Q: The target is pyridoxamine 5'-phosphate oxidase from Streptomyces.

Target sequence: MSDLVNEPGPAVRLRLAEEKNVWLCTVRPDGSAHVTPVWFVYQNSRWWIGSDQSSVKVRNIRKEPRVSLALEDGRFPVVAEGDALLIRDGFPREVVTAFEHKYGWDVSAPTRPGSKRVLLEVHVRRWLLAGTAQ

Starting minibinder: SRRERFLRRFARLDREMRAMERDYRREVREALREAERRGMSEEEVREELHEMMKAYNRRAHKLMVEFLNKNPYDDEEFSFLETLFPDFL

Co-folded model of the target and the binder:
Amino acid sequence: MSDLVNEPGPAVRLRLAEEKNVWLCTVRPDGSAHVTPVWFVYQNSRWWIGSDQSSVKVRNIRKEPRVSLALEDGRFPVVAEGDALLIRDGFPREVVTAFEHKYGWDVSAPTRPGSKRVLLEVHVRRWLLAGTAQ
Amino acid sequence: SRRERFLRRFARLDREMRAMERDYRREVREALREAERRGMSEEEVREELHEMMKAYNRRAHKLMVEFLNKNPYDDEEFSFLETLFPDFL
């Protein structure tokens, strides 16, 4: 119930549809932070992020699924805290279509020989939005 | 050494990526000036820029894939590429 407080309104949803990058924060096995920009789509109240199966962010999430996401413009913060689930097979068709529409990119296509893609499905527990943060 | 050869090949990739981004930025500026001259609607401009961005993304991705297919790398070197070009990897 409290996880639904401060759900994004129309202005934030527009930014999620149009902005190129989000900063993804994951936790390394030693407890230190890892922060990297990623492409994303926000659909069905989820953040969706594609990655190589062997990436640092995927390895981190396997051990600690709690993540944070922040859009780039800190003057108008949009931050989400949540949990990432790893999808290895059967990427939802509507998500693949959304990445193609937004970026012209097939999120399921491997970028190197012998490697596989993973899709991160992020379930938001808490939104920190402009006018609601300290 | 092997690491030095990788870094030289990476430097070439980085220069090509930077050149491609610079050309893309120039194309966007030209498109915006032309759109203003022609009085294009906000929606028409947004769609044109969006198609240009998608075309740029395809070119950049192709360059990275070609690099990975043509050049040897180990797991540490791949991790280095992931850090610098995370959008594709």

A: All structures and binding outcomes here are computational predictions, and none has been measured.

Q: With the starting design as the reference, what does the swap K54N in the binder's second helix do?

A: The candidate ranks far worse. Binder K54 lies against target Y103 and G104. Asparagine keeps those contacts and adds a hydrogen bond to the backbone of target H101, while binder H50 trades its hydrogen bond to the target K102 backbone for packing. These small shifts do not explain so large a drop.

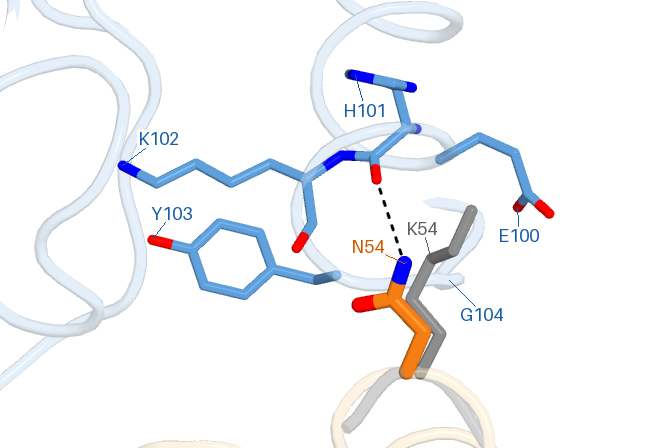
K54N beside target E100 through G104, with the old side chain gray, the new one orange and target residues blue. Throughout, dashed lines are the polar contacts of just the one model drawn; only those that persist from model to model count as bonds in the text.

Q: What about F78R, in the third helix?

A: The modelled interface deteriorates. Binder F78 rests on target D52 and R112. Arginine gives up that packing and puts a positive charge near R112, so repulsion is a likely contributor, even though binder Y73 gains a hydrogen bond to R112.

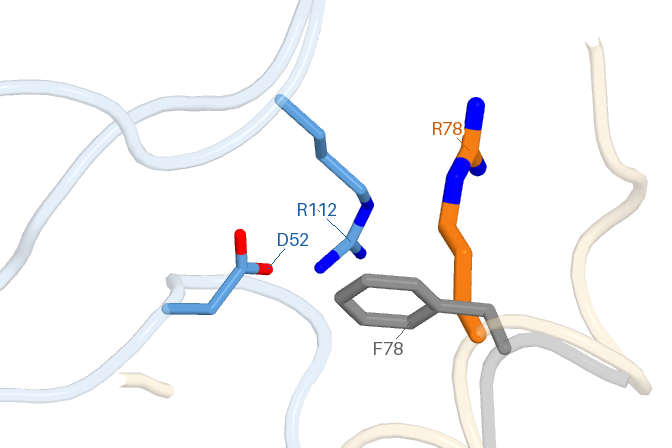
F78R with target D52 and R112.

Q: And R46Y, in the second helix?

A: The ranking is about level, so the swap is not kept. Binder R46 only grazes target E18, and tyrosine finds no lasting partner, which suggests a peripheral position. Binder H61 gains hydrogen bonds to target W105 and T111 without evident benefit.

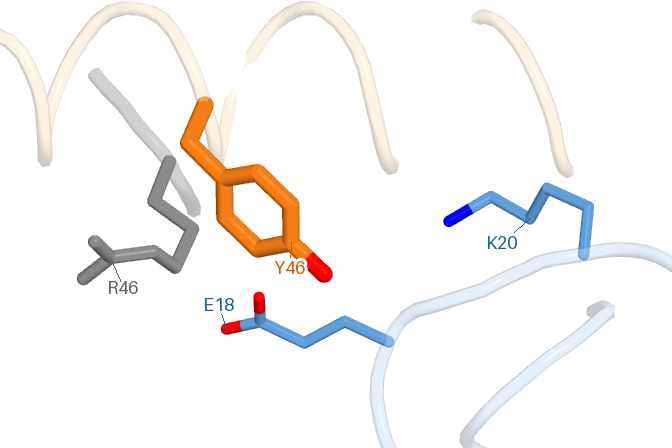
R46Y with target E18 and K20.

Q: How does N69V fare, further along that helix?

A: It ranks much like the reference, which stays in place. Valine settles against target P113, which the asparagine only brushes, but the added nonpolar contact seems to count for little.

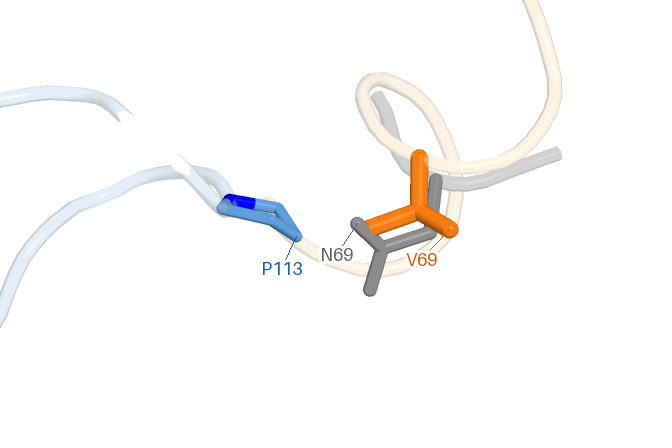
N69V with target P113.

Q: What happens with F78V?

A: The modelled interface holds steady, and the binder keeps F78. Valine still touches target R112 but no longer reaches D52, while binder Y73 goes from packing against R112 to bonding with it through its own backbone. Position 78 apparently tolerates a smaller nonpolar side chain better than a positive one.

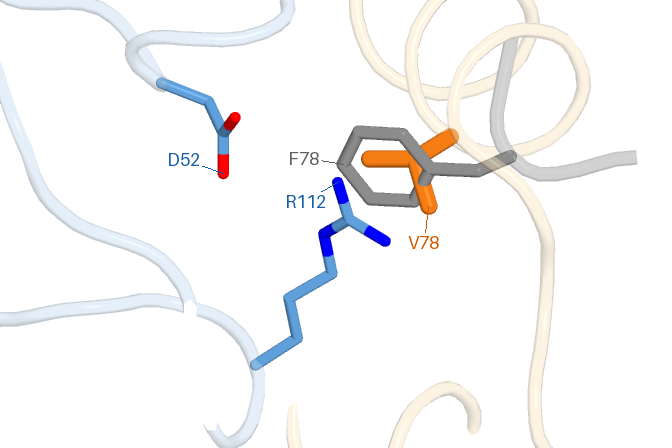
F78V with target D52 and R112.

Q: And E82K, also in the third helix?

A: This candidate ranks worse. Binder E82 forms a salt bridge with target K57, whereas lysine makes no stable contact with the target. Losing that pairing of opposite charges is the probable cost.

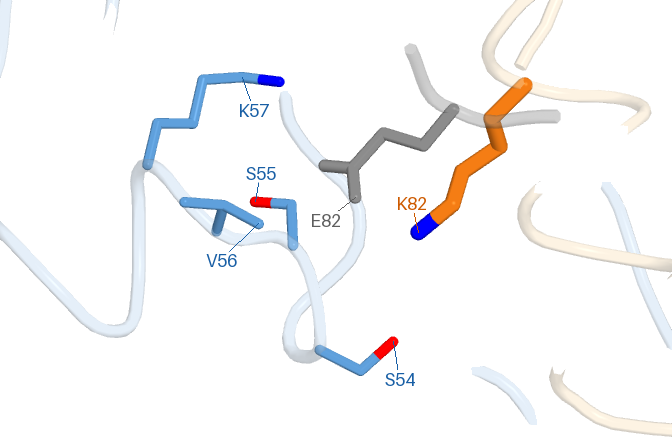
E82K with target S54, S55, V56 and K57.

Q: What does V65S do in the second helix?

A: It leaves the ranking essentially unchanged and is not carried forward. Binder V65 sits against target T111, which serine scarcely reaches. Binder H61 meanwhile gains contacts with target W39 and W105, so the lost packing may be either minor or offset.

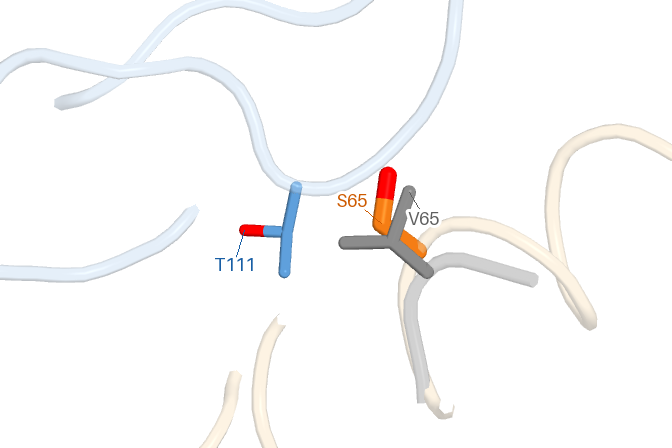
V65S with target T111.

Q: What about D87Q, in the loop at the binder's C-terminus?

A: The modelled interface improves, and this candidate becomes the reference. Binder D87 hydrogen-bonds to target N21 and W39 and leans on W39. Glutamine gives up the bond to W39, keeps the rest and also reaches target V38. Elsewhere, binder E82 meets target V56, and the backbone of binder L89 bonds to target S51. A longer, neutral side chain may suit this partly nonpolar patch while still satisfying N21.

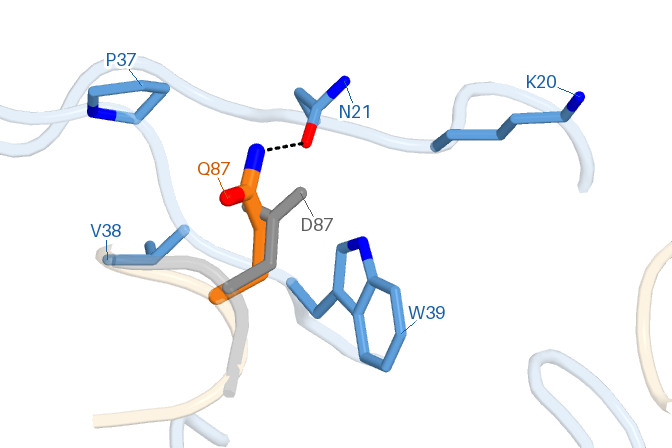
D87Q with target N21, P37, V38 and W39.

Q: On that background, how does H61I in the second helix compare?

A: It ranks better and joins D87Q in the reference. Before the swap, binder H61 lies against target W105 and hydrogen-bonds to target T111. Isoleucine drops that bond but contacts both W39 and W105 of the target. These tryptophans seem to reward nonpolar packing more than a polar link nearby.

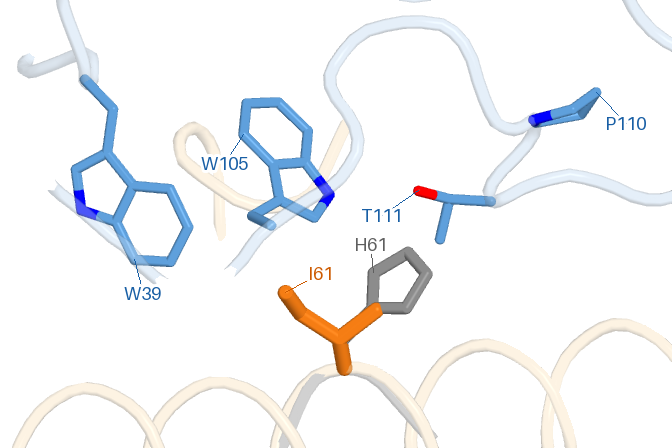
H61I with target W39, W105, P110 and T111.

Q: What comes of N57Y+F78Y, in the second and third helices?

A: Together they rank worse. Binder N57 touches target W39 and hydrogen-bonds to the backbone of target Y103. Tyrosine contacts both but loses the bond. Binder Y78 keeps target R112 and loses D52, and binder M64, L68 and N69 shed contacts along target T111 to P113. Neither swap can be blamed alone.

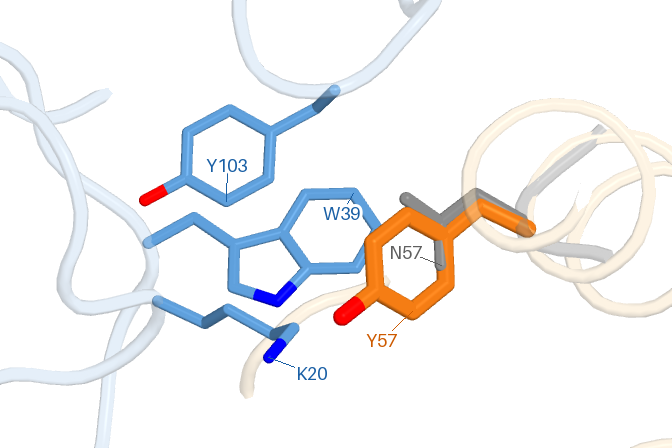
N57Y with target K20, W39 and Y103.

Q: And N57W by itself?

A: The modelled interface deteriorates sharply. Tryptophan still meets target W39, but the bond to the target Y103 backbone disappears, and binder M64, L68 and L89 all come away from target T111. Both aromatic replacements lose the same bond, suggesting that a small amide fits here in a way a bulky ring cannot.

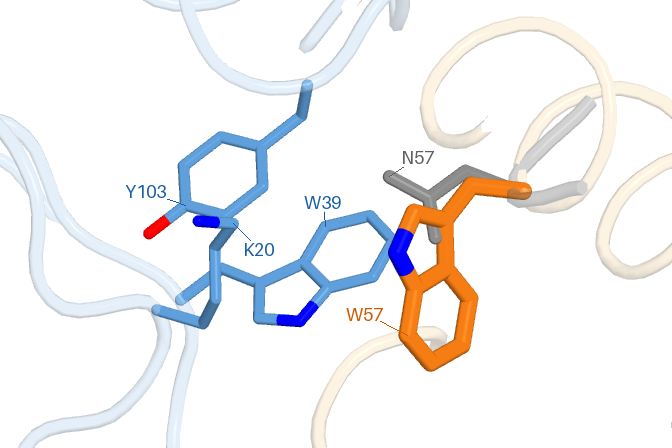
N57W with target K20, W39 and Y103.

Q: How about L68Y+Q87E, in the second helix and the terminal loop?

A: The pair ranks worse than the reference. Binder L68 nestles against target T111 and R112, while tyrosine only skims that stretch. Binder Q87 bonds to target N21 and lies along P37, V38 and W39, but glutamate retains only W39. That fits a preference for a neutral amide at 87, though the effects of the two swaps cannot be separated.

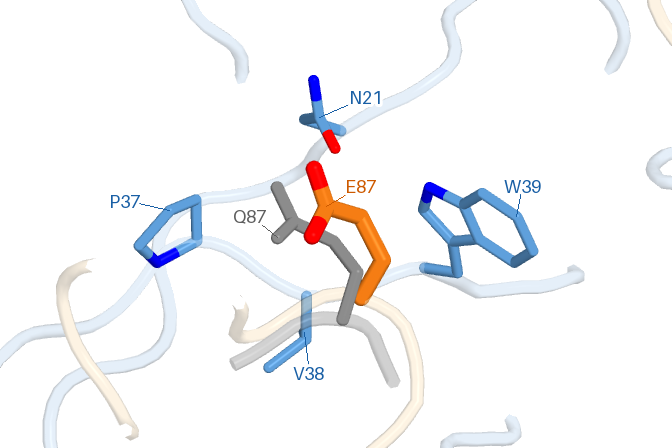
Q87E with target N21, P37, V38 and W39.

Q: What does K54G do?

A: It ranks much worse. Without a side chain, binder position 54 loses its packing against target Y103 and G104, keeping just a faint touch on Y103. The bond from binder H50 to the target K102 backbone also goes, as does the salt bridge from binder R58 to target E100. Glycine may loosen the helix too. Taken with K54N, this suggests the position needs a larger side chain.

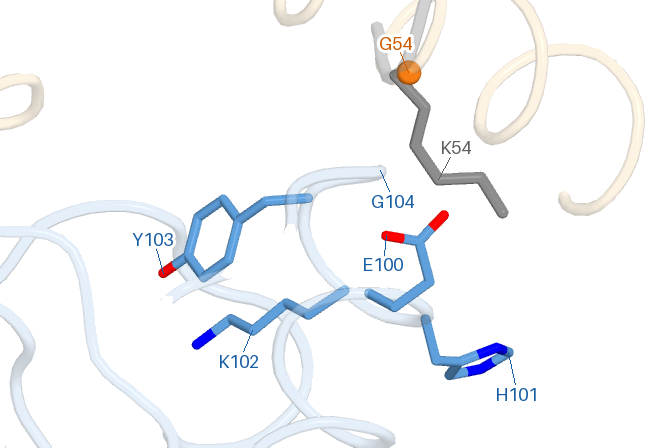
K54G with target E100 through G104.

Q: And L68Q+N69V?

A: There is no appreciable change in rank, and neither swap is kept. Binder Q68 replaces leucine's packing against target T111 and R112 with a hydrogen bond to the T111 backbone and contact with P113. Binder position 69 touches P113 before and after, and binder D75 gains a salt bridge with R112. This region appears to accept different arrangements.

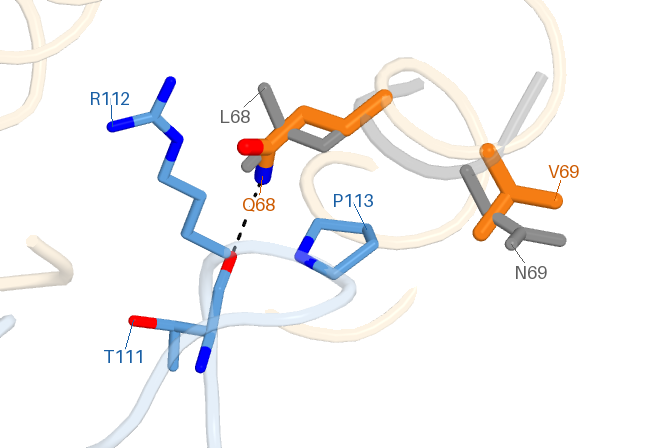
L68Q+N69V with target T111, R112 and P113.

Q: What about H50Q+F78K, in the second and third helices?

A: The modelled interface deteriorates greatly. Binder Q50 keeps histidine's bond to the target H101 backbone but loses the packing there and the bond to K102. Binder K78 exchanges packing against target D52 and R112 for a salt bridge with D52 and a hydrogen bond to target S54. Binder M64 and L68 also lose contacts. The new polar links apparently fail to repay the losses, but each swap's share is unknown.

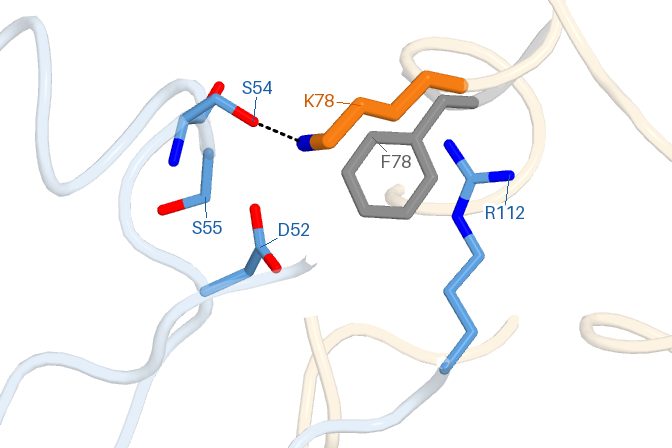
F78K with target D52, S54, S55 and R112.

Q: How does K54F+F88I fare, in the second helix and the terminal loop?

A: This candidate ranks better, and both swaps enter the reference. Binder F54 spreads across target H101, K102, Y103 and G104, where lysine covers only Y103 and G104. Binder I88 keeps target W39 and adds W105, and its backbone bond moves from target T111 to R117. Binder F85 now meets W39, and the backbone of binder P86 bonds to target K57. Broader packing plausibly outweighs binder H50 losing target H101 and binder R58 losing target E100, although neither swap can be credited alone.

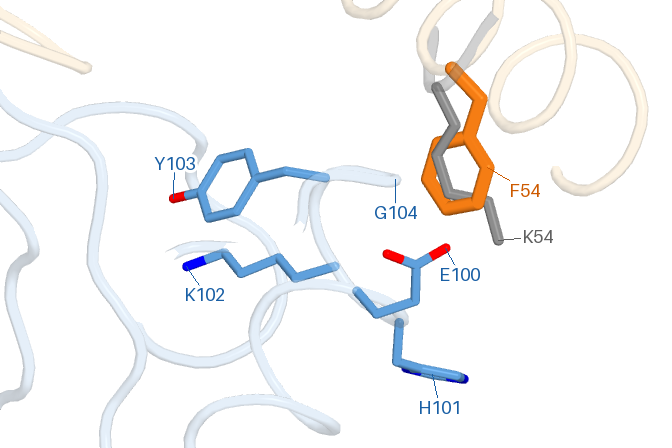
K54F with target E100 through G104.

Q: From there, what does Q87P do?

A: It ranks far worse. Proline keeps glutamine's contacts with target P37, V38 and W39 but cannot supply the hydrogen bond to target N21. Binder P86 also loses its bond to target K57, and binder F78 leaves target R112. Both the missing amide and proline's constraint on the loop could contribute.

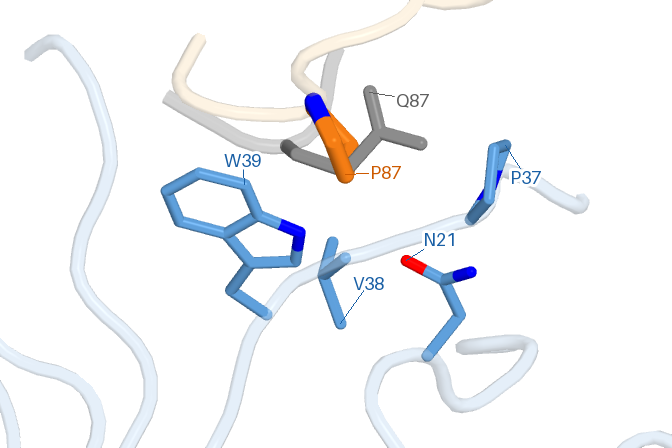
Q87P with target N21, P37, V38 and W39.

Q: And I88L?

A: The modelled interface deteriorates steeply. Leucine preserves the backbone bond to target R117 but loses isoleucine's packing against target W39 and W105. Binder F85 also leaves W39, and binder P86 loses its bond to target K57. Since leucine and isoleucine are isomers that branch at different carbons, shape probably matters here beyond being nonpolar.

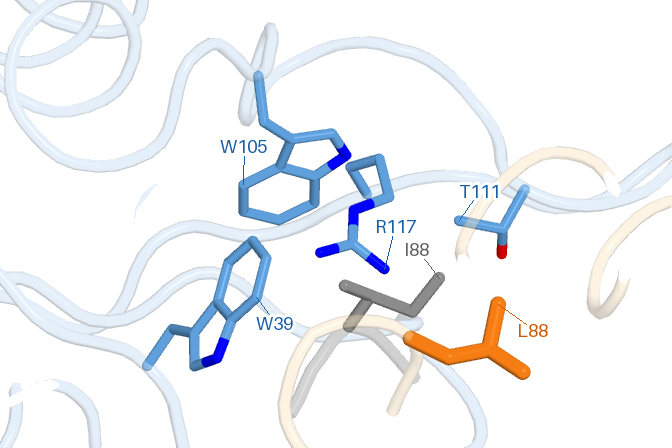
I88L with target W39, W105, T111 and R117.

Q: What happens with E82D?

A: The candidate ranks worse, so the binder keeps E82. Aspartate retains the salt bridge with target K57, the contact with S55 and the bond to the V56 backbone, but no longer packs against V56. Binder F85 loses target W39, and binder I88 loses target W105 and R117. The shorter acid may hold its partners at the expense of the neighbouring loop's fit.

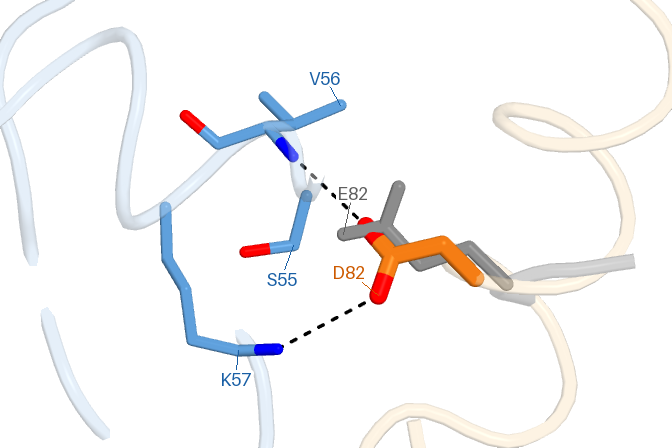
E82D with target S55, V56 and K57.

Q: Which design comes out best overall?

A: The one carrying K54F+H61I+D87Q+F88I. It ranks far better than the start, and its interface is predicted with confidence.

Its sequence: SRRERFLRRFARLDREMRAMERDYRREVREALREAERRGMSEEEVREELHEMMFAYNRRAIKLMVEFLNKNPYDDEEFSFLETLFPQIL

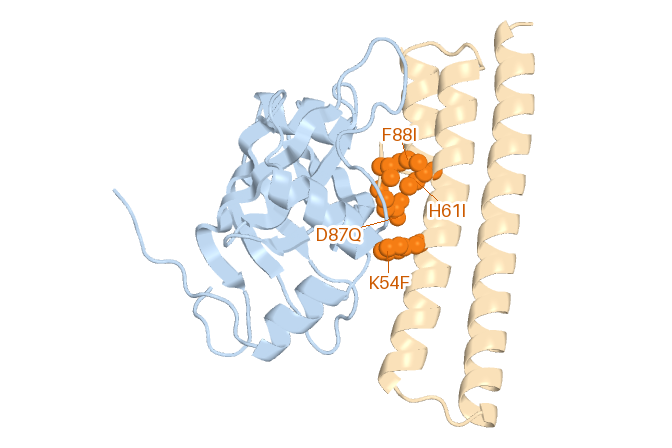
The whole final complex, with the target pale blue, the binder pale orange and the side chains of K54F+H61I+D87Q+F88I as orange spheres.

Q: What does this target want from a binder?

A: The predictions favor closely fitting nonpolar side chains against target W39 and W105, supplied by isoleucines at binder positions 61 and 88. They also favor a large side chain at binder 54 to cover target H101 to G104, though phenylalanine's benefit is seen only alongside F88I.

Around that packing, they favor specific polar partners: a small amide at binder 57 for the target Y103 backbone, a longer neutral amide at binder 87 for target N21, and an acid with glutamate's reach at binder 82 for target K57 and V56. Binder 78, beside target R112, does well with phenylalanine or valine, while binder 46, 65 and 69 tolerate the swaps tried.

On the binder, the predictions argue against positive charge at 78 or 82, a shorter acid at 82, glycine or asparagine at 54, bulky rings at 57, proline at 87 and leucine at 88.